# Designing a minibinder for an acidic surface of a DUF6630 protein

The binder covers a surface of a DUF6630 domain-containing protein from Ruminococcus where acidic side chains, on a helix and nearby loops, lie alongside aromatic residues and lysines. All structures and outcomes here come from computational prediction, so real binding may differ.

Target sequence: MGLFDKFKKIQNNDSAENSKMIAEIFRIICKGKESVDAEIAECTNSTKDYAEKNKVQFSERGISSDDADADTLMWIGCVDILINNSYAAELDFSCEVEDLIFSIGKLESFSAENITLDVKDFSYDDDITVWLDELDKKLTERGLCIGGIDIDSDSYVVFLTDINTLGKLKDSACSIGRRIDYAKNL

Starting binder, 65 residues: MSFFRLNEADQREFALFILRILEEEAGDDPEFRFYLDRAWEAYERGDYEEWVYWRKQYREYRRSR

At the start, the binder's helix 1 lies across the target's Glu98, Asp99, Phe102 and Val119 and forms salt bridges with its Lys106 and Lys120. Helix 3 presents arginines to the target's Glu96, Glu98 and Asp99. Each round edits the binder and is compared with the parent sequence, the best design up to that point.

## Helix 1 and the N-terminal loop

Round 1 changes phenylalanine 17 to tyrosine and arginine 62 to tyrosine, and predicted binding is reduced. On helix 1, Tyr17 rests against the target's Glu98 and Phe102 as phenylalanine does. On helix 3, Tyr62 keeps contact with the target's Tyr124 but gives up the salt bridges to its Glu96 and Glu98, and the binder settles differently. Lost charge pairing is a plausible cause, though the edits are not separated here.

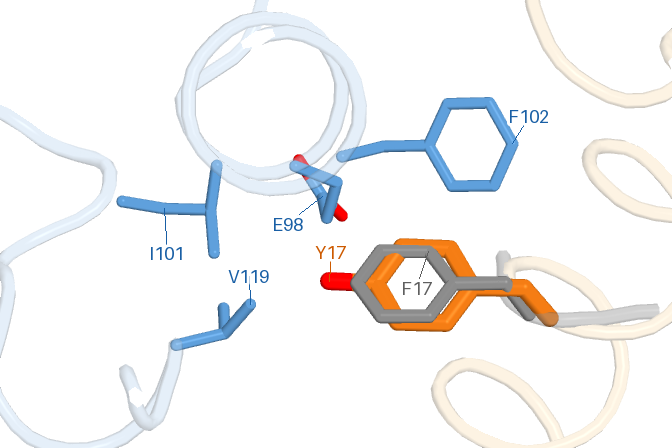
Phenylalanine 17 to tyrosine, with the old side chain in gray, the new one in orange and target Glu98, Ile101, Phe102 and Val119 in blue. Dashes in these pictures mark polar contacts in a single prediction; the text follows the consensus of the predictions, so the two can differ.

In round 2, phenylalanine 4 to lysine and isoleucine 18 to histidine make the modelled interface deteriorate sharply. Position 4, in the N-terminal loop, lets go of the target's Phe102. His18 still touches the target's Glu98 and adds a hydrogen bond to its Asp99, but the binder's Arg55 loses its salt bridge to Glu98, and the binder's Glu25 ends up near that same negative charge. Either edit could be responsible.

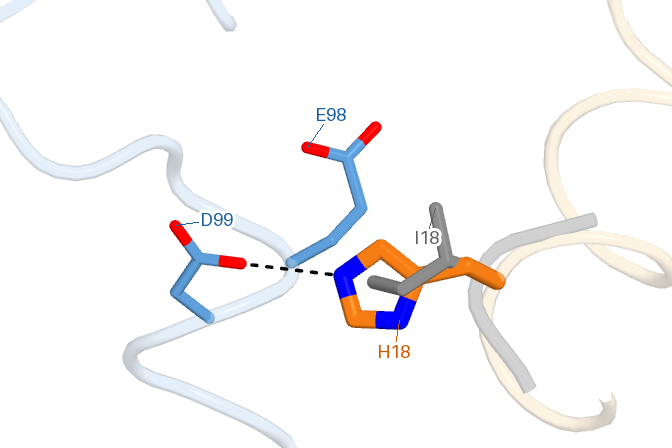
Isoleucine 18 to histidine, beside target Glu98 and Asp99.

## The middle of helix 3

Round 3, arginine 59 to valine, is predicted to strengthen binding. The arginine has a salt bridge to the target's Glu96 and a hydrogen bond to the backbone of its Ser94, whereas valine simply rests against Glu96. Meanwhile the binder's Arg63 gains a hydrogen bond to the target's Asp126 backbone. With Arg62 and Arg63 already serving Glu96, a compact neighbor may let them settle better. Val59 enters the parent sequence.

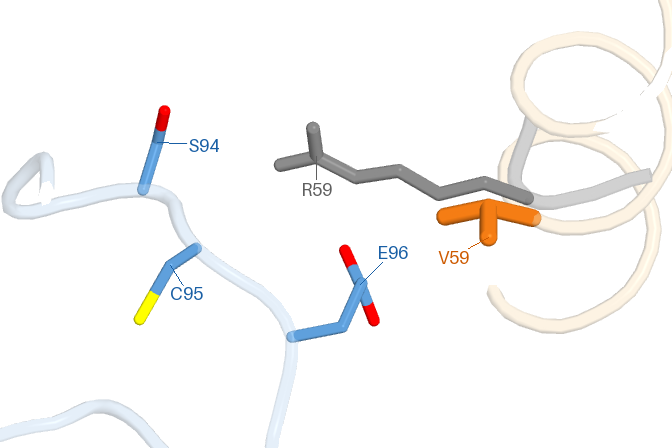
Arginine 59 to valine, beside target Ser94, Cys95 and Glu96.

With arginine 55 to tyrosine, round 4 comes out far behind in the prediction. Salt bridges to the target's Glu98 and Asp99 give way to a hydrogen bond with Asp99, and the binder's Glu25 again sits close to Glu98. A neutral hydroxyl seems a poor substitute for a positive charge between adjacent carboxylates.

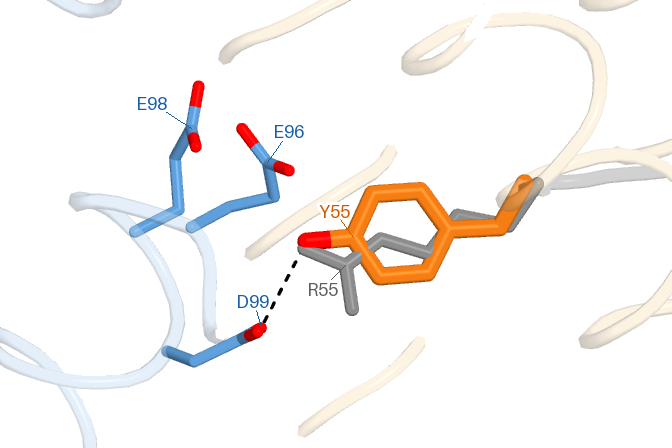
Arginine 55 to tyrosine, with target Glu96, Glu98 and Asp99.

Round 5 combines glutamate 44 to aspartate with valine 59 to arginine and is predicted to impair binding. Position 44, on helix 2, makes no lasting contact with the target in either form. Arg59 recovers its salt bridge to the target's Glu96, but the binder's Arg63 loses its hydrogen bonds to the backbone of target Tyr124 and Asp126. This mirrors round 3, although Asp44 could also contribute.

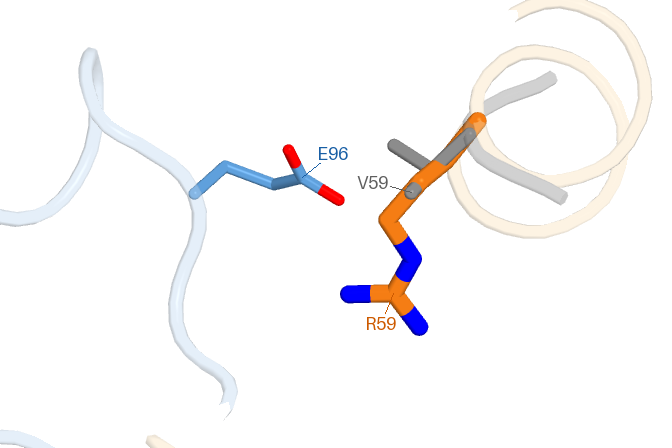
Valine 59 to arginine, next to target Glu96.

## The hydrophobic face of helix 1

Round 6 trims isoleucine 18 to valine, and the modelled interface improves. Isoleucine presses against the target's Glu98, which valine only grazes. New contacts appear elsewhere: the binder's Met1 with target Asp99, Ile21 with target Glu98, and Arg55 with target Glu96. Removing a little bulk may allow the surrounding residues to sit closer. Val18 is carried forward.

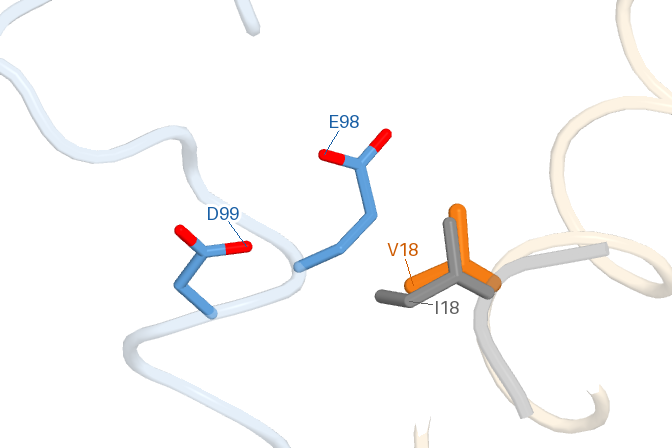
Isoleucine 18 to valine, near target Glu98 and Asp99.

Phenylalanine 17 to isoleucine, in round 7, is predicted to weaken binding considerably. The ring reaches the target's Glu98 and Phe102, while isoleucine keeps only Phe102, and the binder's Ile21 also slips off Glu98. A broad aromatic side chain apparently covers this patch in a way that a shorter, branched one cannot.

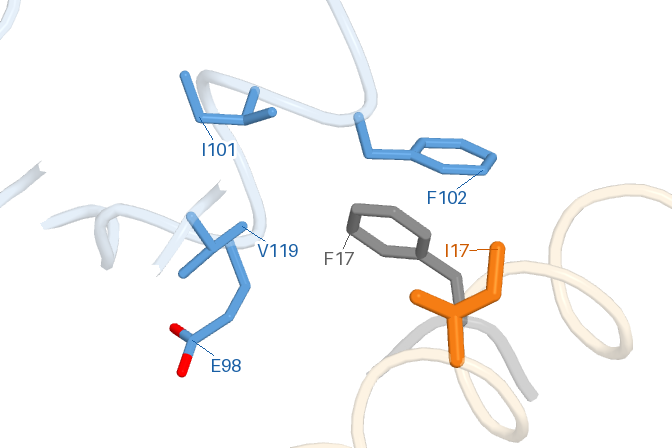
Phenylalanine 17 to isoleucine, with target Glu98, Ile101, Phe102 and Val119.

## Helix 3 along the acidic patch

Round 8 changes arginine 62 to histidine, and predicted binding is reduced. Histidine stays against the target's Tyr124 but forms no salt bridge to its Glu96 or Glu98, presumably because it is shorter and mostly uncharged. New contacts from the binder's Val18 to Glu98 and Val59 to Tyr124 do not make up the difference.

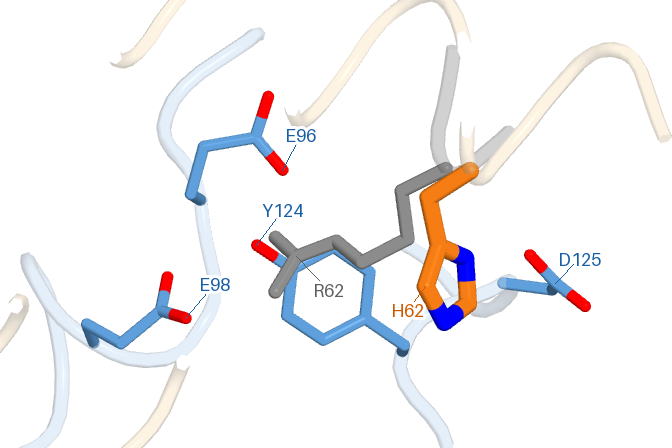
Arginine 62 to histidine, among target Glu96, Glu98, Tyr124 and Asp125.

In round 9, arginine 62 to tyrosine comes out behind in the prediction. Contact with the target's Tyr124 again survives while the salt bridges go. This edit is therefore costly on its own, which suggests it contributed in round 1 and leaves the effect of Tyr17 unknown.

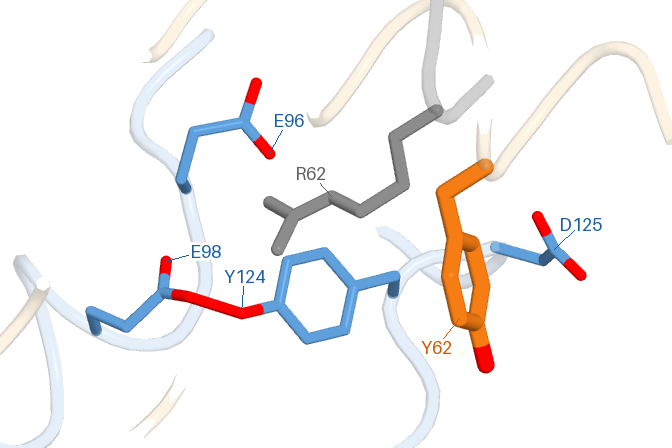
Arginine 62 to tyrosine, among target Glu96, Glu98, Tyr124 and Asp125.

Round 10 tries arginine 55 to tryptophan, and the modelled interface deteriorates badly. Tryptophan keeps contact with the target's Glu96 but cannot pair with the charges of its Glu98 and Asp99. The binder's Met1 also loses its backbone hydrogen bond to target Glu90. As with tyrosine, aromatic bulk does not appear to replace charge here.

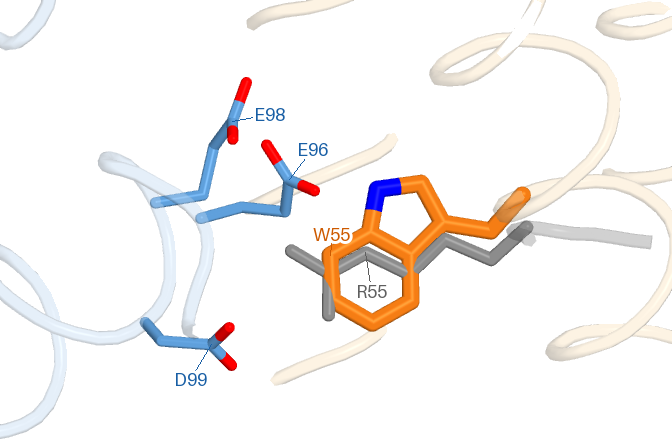
Arginine 55 to tryptophan, with target Glu96, Glu98 and Asp99.

After valine 59 to isoleucine in round 11, predicted binding is essentially unchanged. Both side chains lie against the target's Glu96, so the extra carbon seems to be tolerated without adding anything. The parent sequence keeps valine.

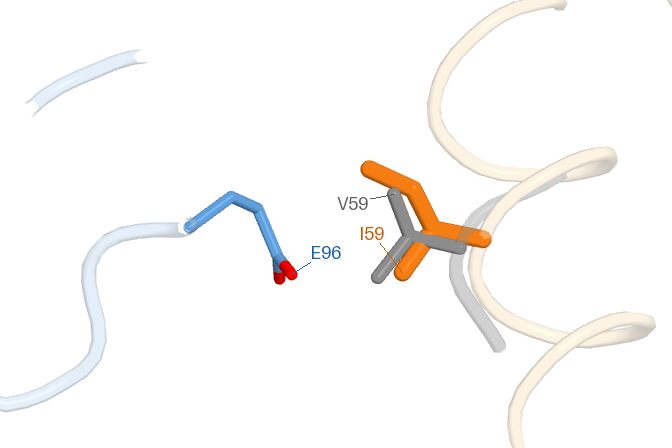
Valine 59 to isoleucine, next to target Glu96.

Round 12 pairs valine 18 to isoleucine with arginine 63 to tyrosine and is predicted to impair binding. Tyr63 touches the target's Glu96 and Tyr124 and keeps the hydrogen bond to the Tyr124 backbone, but its salt bridge to Glu96 becomes a hydrogen bond. Ile18 returns to the target's Glu98, and the contacts that the binder's Met1 and Arg55 gained in round 6 disappear. Since that round favored valine, Tyr63 cannot be singled out.

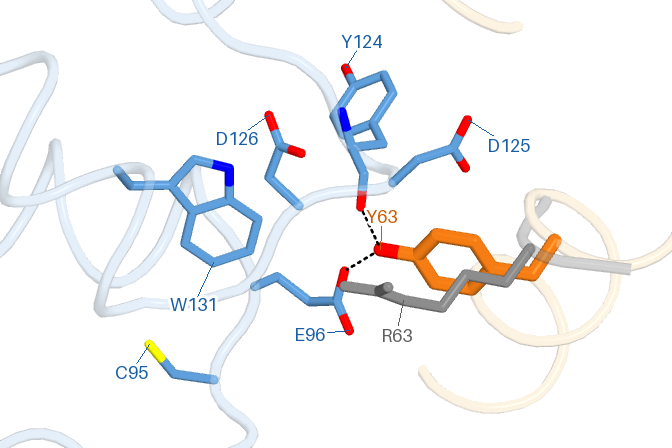
Arginine 63 to tyrosine, with target Cys95, Glu96, Tyr124, Asp125, Asp126 and Trp131.

In round 13, glutamate 24 to glycine and arginine 55 to lysine greatly reduce predicted binding. Glycine removes helix 1's salt bridge to the target's Lys120 and may also loosen the helix. Lys55 still pairs with the target's Asp99 but loses its Glu96 and Glu98, perhaps because an amine spans less than arginine's broad guanidinium group. The binder's Arg5 finds target Asp80 and Asn84 but also nears the positive target Arg61. The loss cannot be divided between the edits.

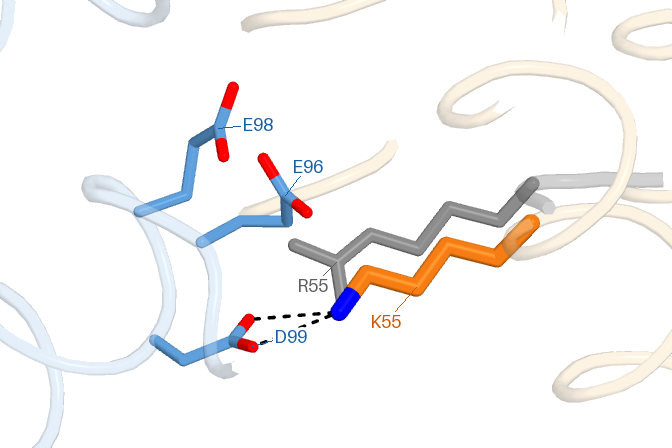
Arginine 55 to lysine, with target Glu96, Glu98 and Asp99.

Round 14, arginine 62 to leucine, is predicted to weaken binding. Like histidine and tyrosine, leucine holds on to the target's Tyr124 and forfeits the salt bridges to its Glu96 and Glu98. Such different side chains sharing an outcome points to the missing charge.

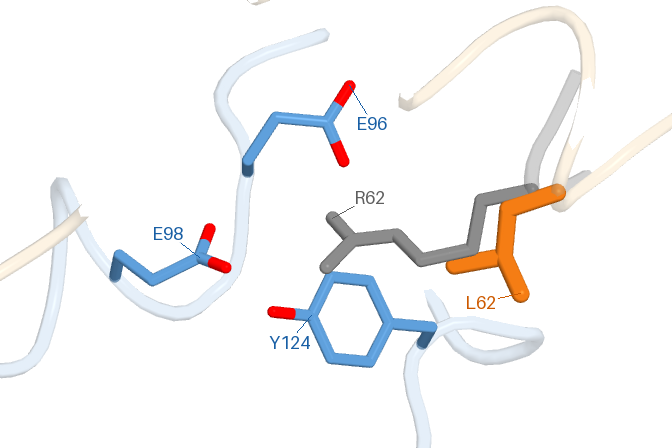
Arginine 62 to leucine, beside target Glu96, Glu98 and Tyr124.

Arginine 63 to glutamate puts round 15 behind in the prediction. The salt bridge to the target's Glu96 turns into a close approach of like charges, and the hydrogen bond to its Tyr124 backbone is lost. A carboxylate is probably repelled by this acidic pair of loops, and it cannot donate a hydrogen bond to a backbone carbonyl.

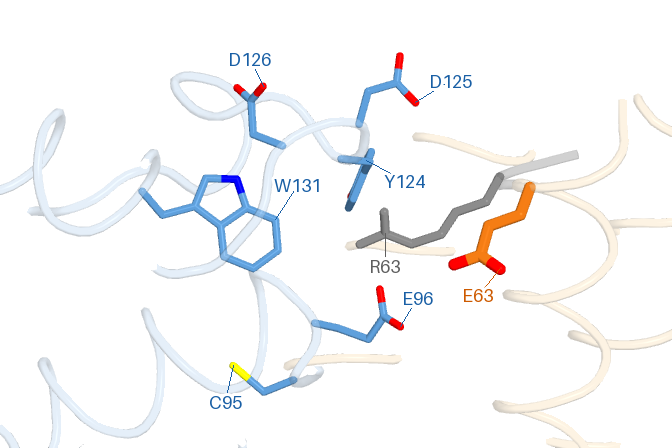
Arginine 63 to glutamate, with target Cys95, Glu96, Tyr124, Asp125, Asp126 and Trp131.

## Around the target's Glu98 and Asp99

Round 16 changes methionine 1 to asparagine and arginine 55 to tryptophan, and the modelled interface deteriorates markedly. Met1 touches the target's Asp99 and hydrogen bonds to its Glu90, backbone to backbone, while Asn1 holds neither. Trp55 again lacks the salt bridges to target Glu98 and Asp99. Tryptophan alone causes a large drop in round 10, so this says little about position 1.

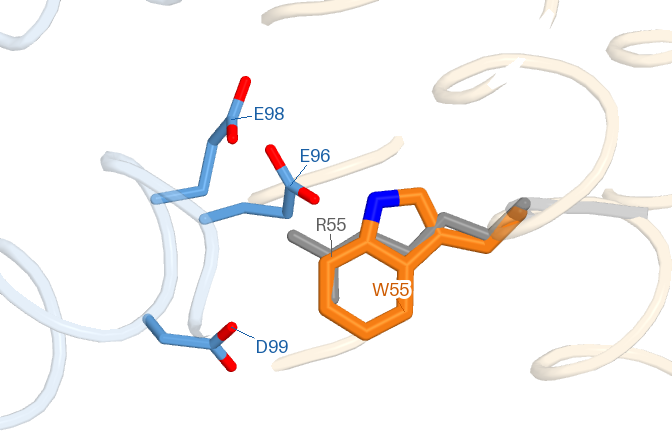
Arginine 55 to tryptophan, with target Glu96, Glu98 and Asp99.

In round 17, leucine 22 to tyrosine and glutamate 25 to glutamine, both on helix 1, are predicted to improve binding. Leucine only brushes the target's Glu98, whereas tyrosine lies against it and adds a hydrogen bond. Position 25 skims the target's Tyr124 either way, but glutamine removes a negative charge seen near Glu98 in rounds 2 and 4. Both effects could help, even though the binder's Ile21 leaves Glu98 and its Arg55 leaves target Glu96. The pair joins the parent sequence.

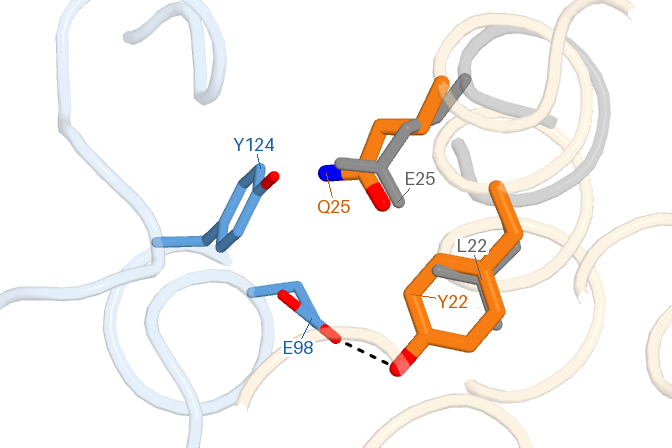
Leucine 22 to tyrosine and glutamate 25 to glutamine, with target Glu98 and Tyr124.

Round 18 applies arginine 62 to tyrosine to this new parent sequence, and predicted binding is sharply reduced. Tyr62 keeps the target's Tyr124 and loses the salt bridges to its Glu96 and Glu98. The binder also moves on the surface: its Leu6 picks up target Phe102, but its Arg63 loses the target's Asp126 backbone. Even with Tyr22 engaging Glu98, the charge at position 62 still seems necessary.

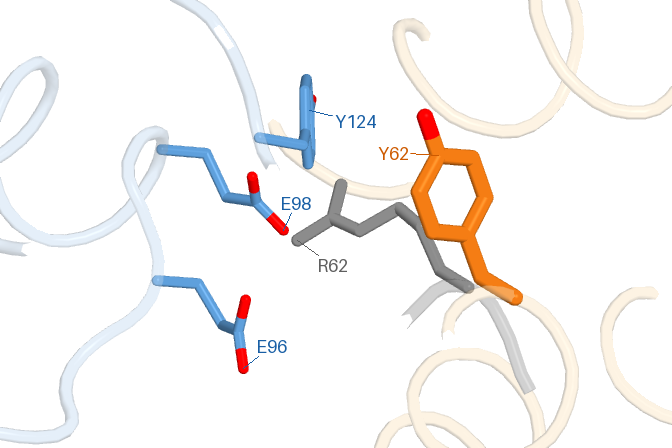
Arginine 62 to tyrosine, beside target Glu96, Glu98 and Tyr124.

## What this target wants from a binder

The best design comes from round 17 and carries Val18, Tyr22, Gln25 and Val59. It comes out far ahead of the start in the prediction, with a confidently modelled interface.

Final sequence: MSFFRLNEADQREFALFVLRIYEEQAGDDPEFRFYLDRAWEAYERGDYEEWVYWRKQYVEYRRSR

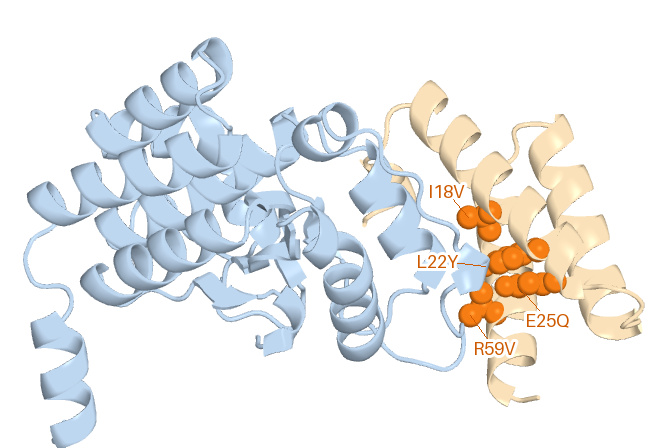
The final complex, with the target in pale blue, the binder in pale orange and the side chains that differ from the start as orange spheres.

The predictions favor arginines at specific places on helix 3. The binder's Arg55 pairs with target Glu98 and Asp99, and its Arg62 with target Glu96 and Glu98. Its Arg63 pairs with Glu96 and hydrogen bonds to the target backbone from Tyr124 to Asp126. Positive charge is not favored everywhere, since position 59 does better with valine, and about as well with isoleucine.

On helix 1, the predictions favor an aromatic Phe17 over the target's Glu98, Phe102 and Val119, a small valine at 18, and Tyr22 together with a neutral Gln25 near the target's Glu98. The binder's Phe14 and Ile21 extend the hydrophobic face, while its Asp10 and Glu13 pair with target Lys106 and its Glu24 with target Lys120, though none of these is tested alone.

The predictions argue against neutral side chains at binder positions 55 and 62, a negative charge at 63, and giving up the ring at 17. The costliest single edits remove Phe17, Arg55 or, in the best design, Arg62.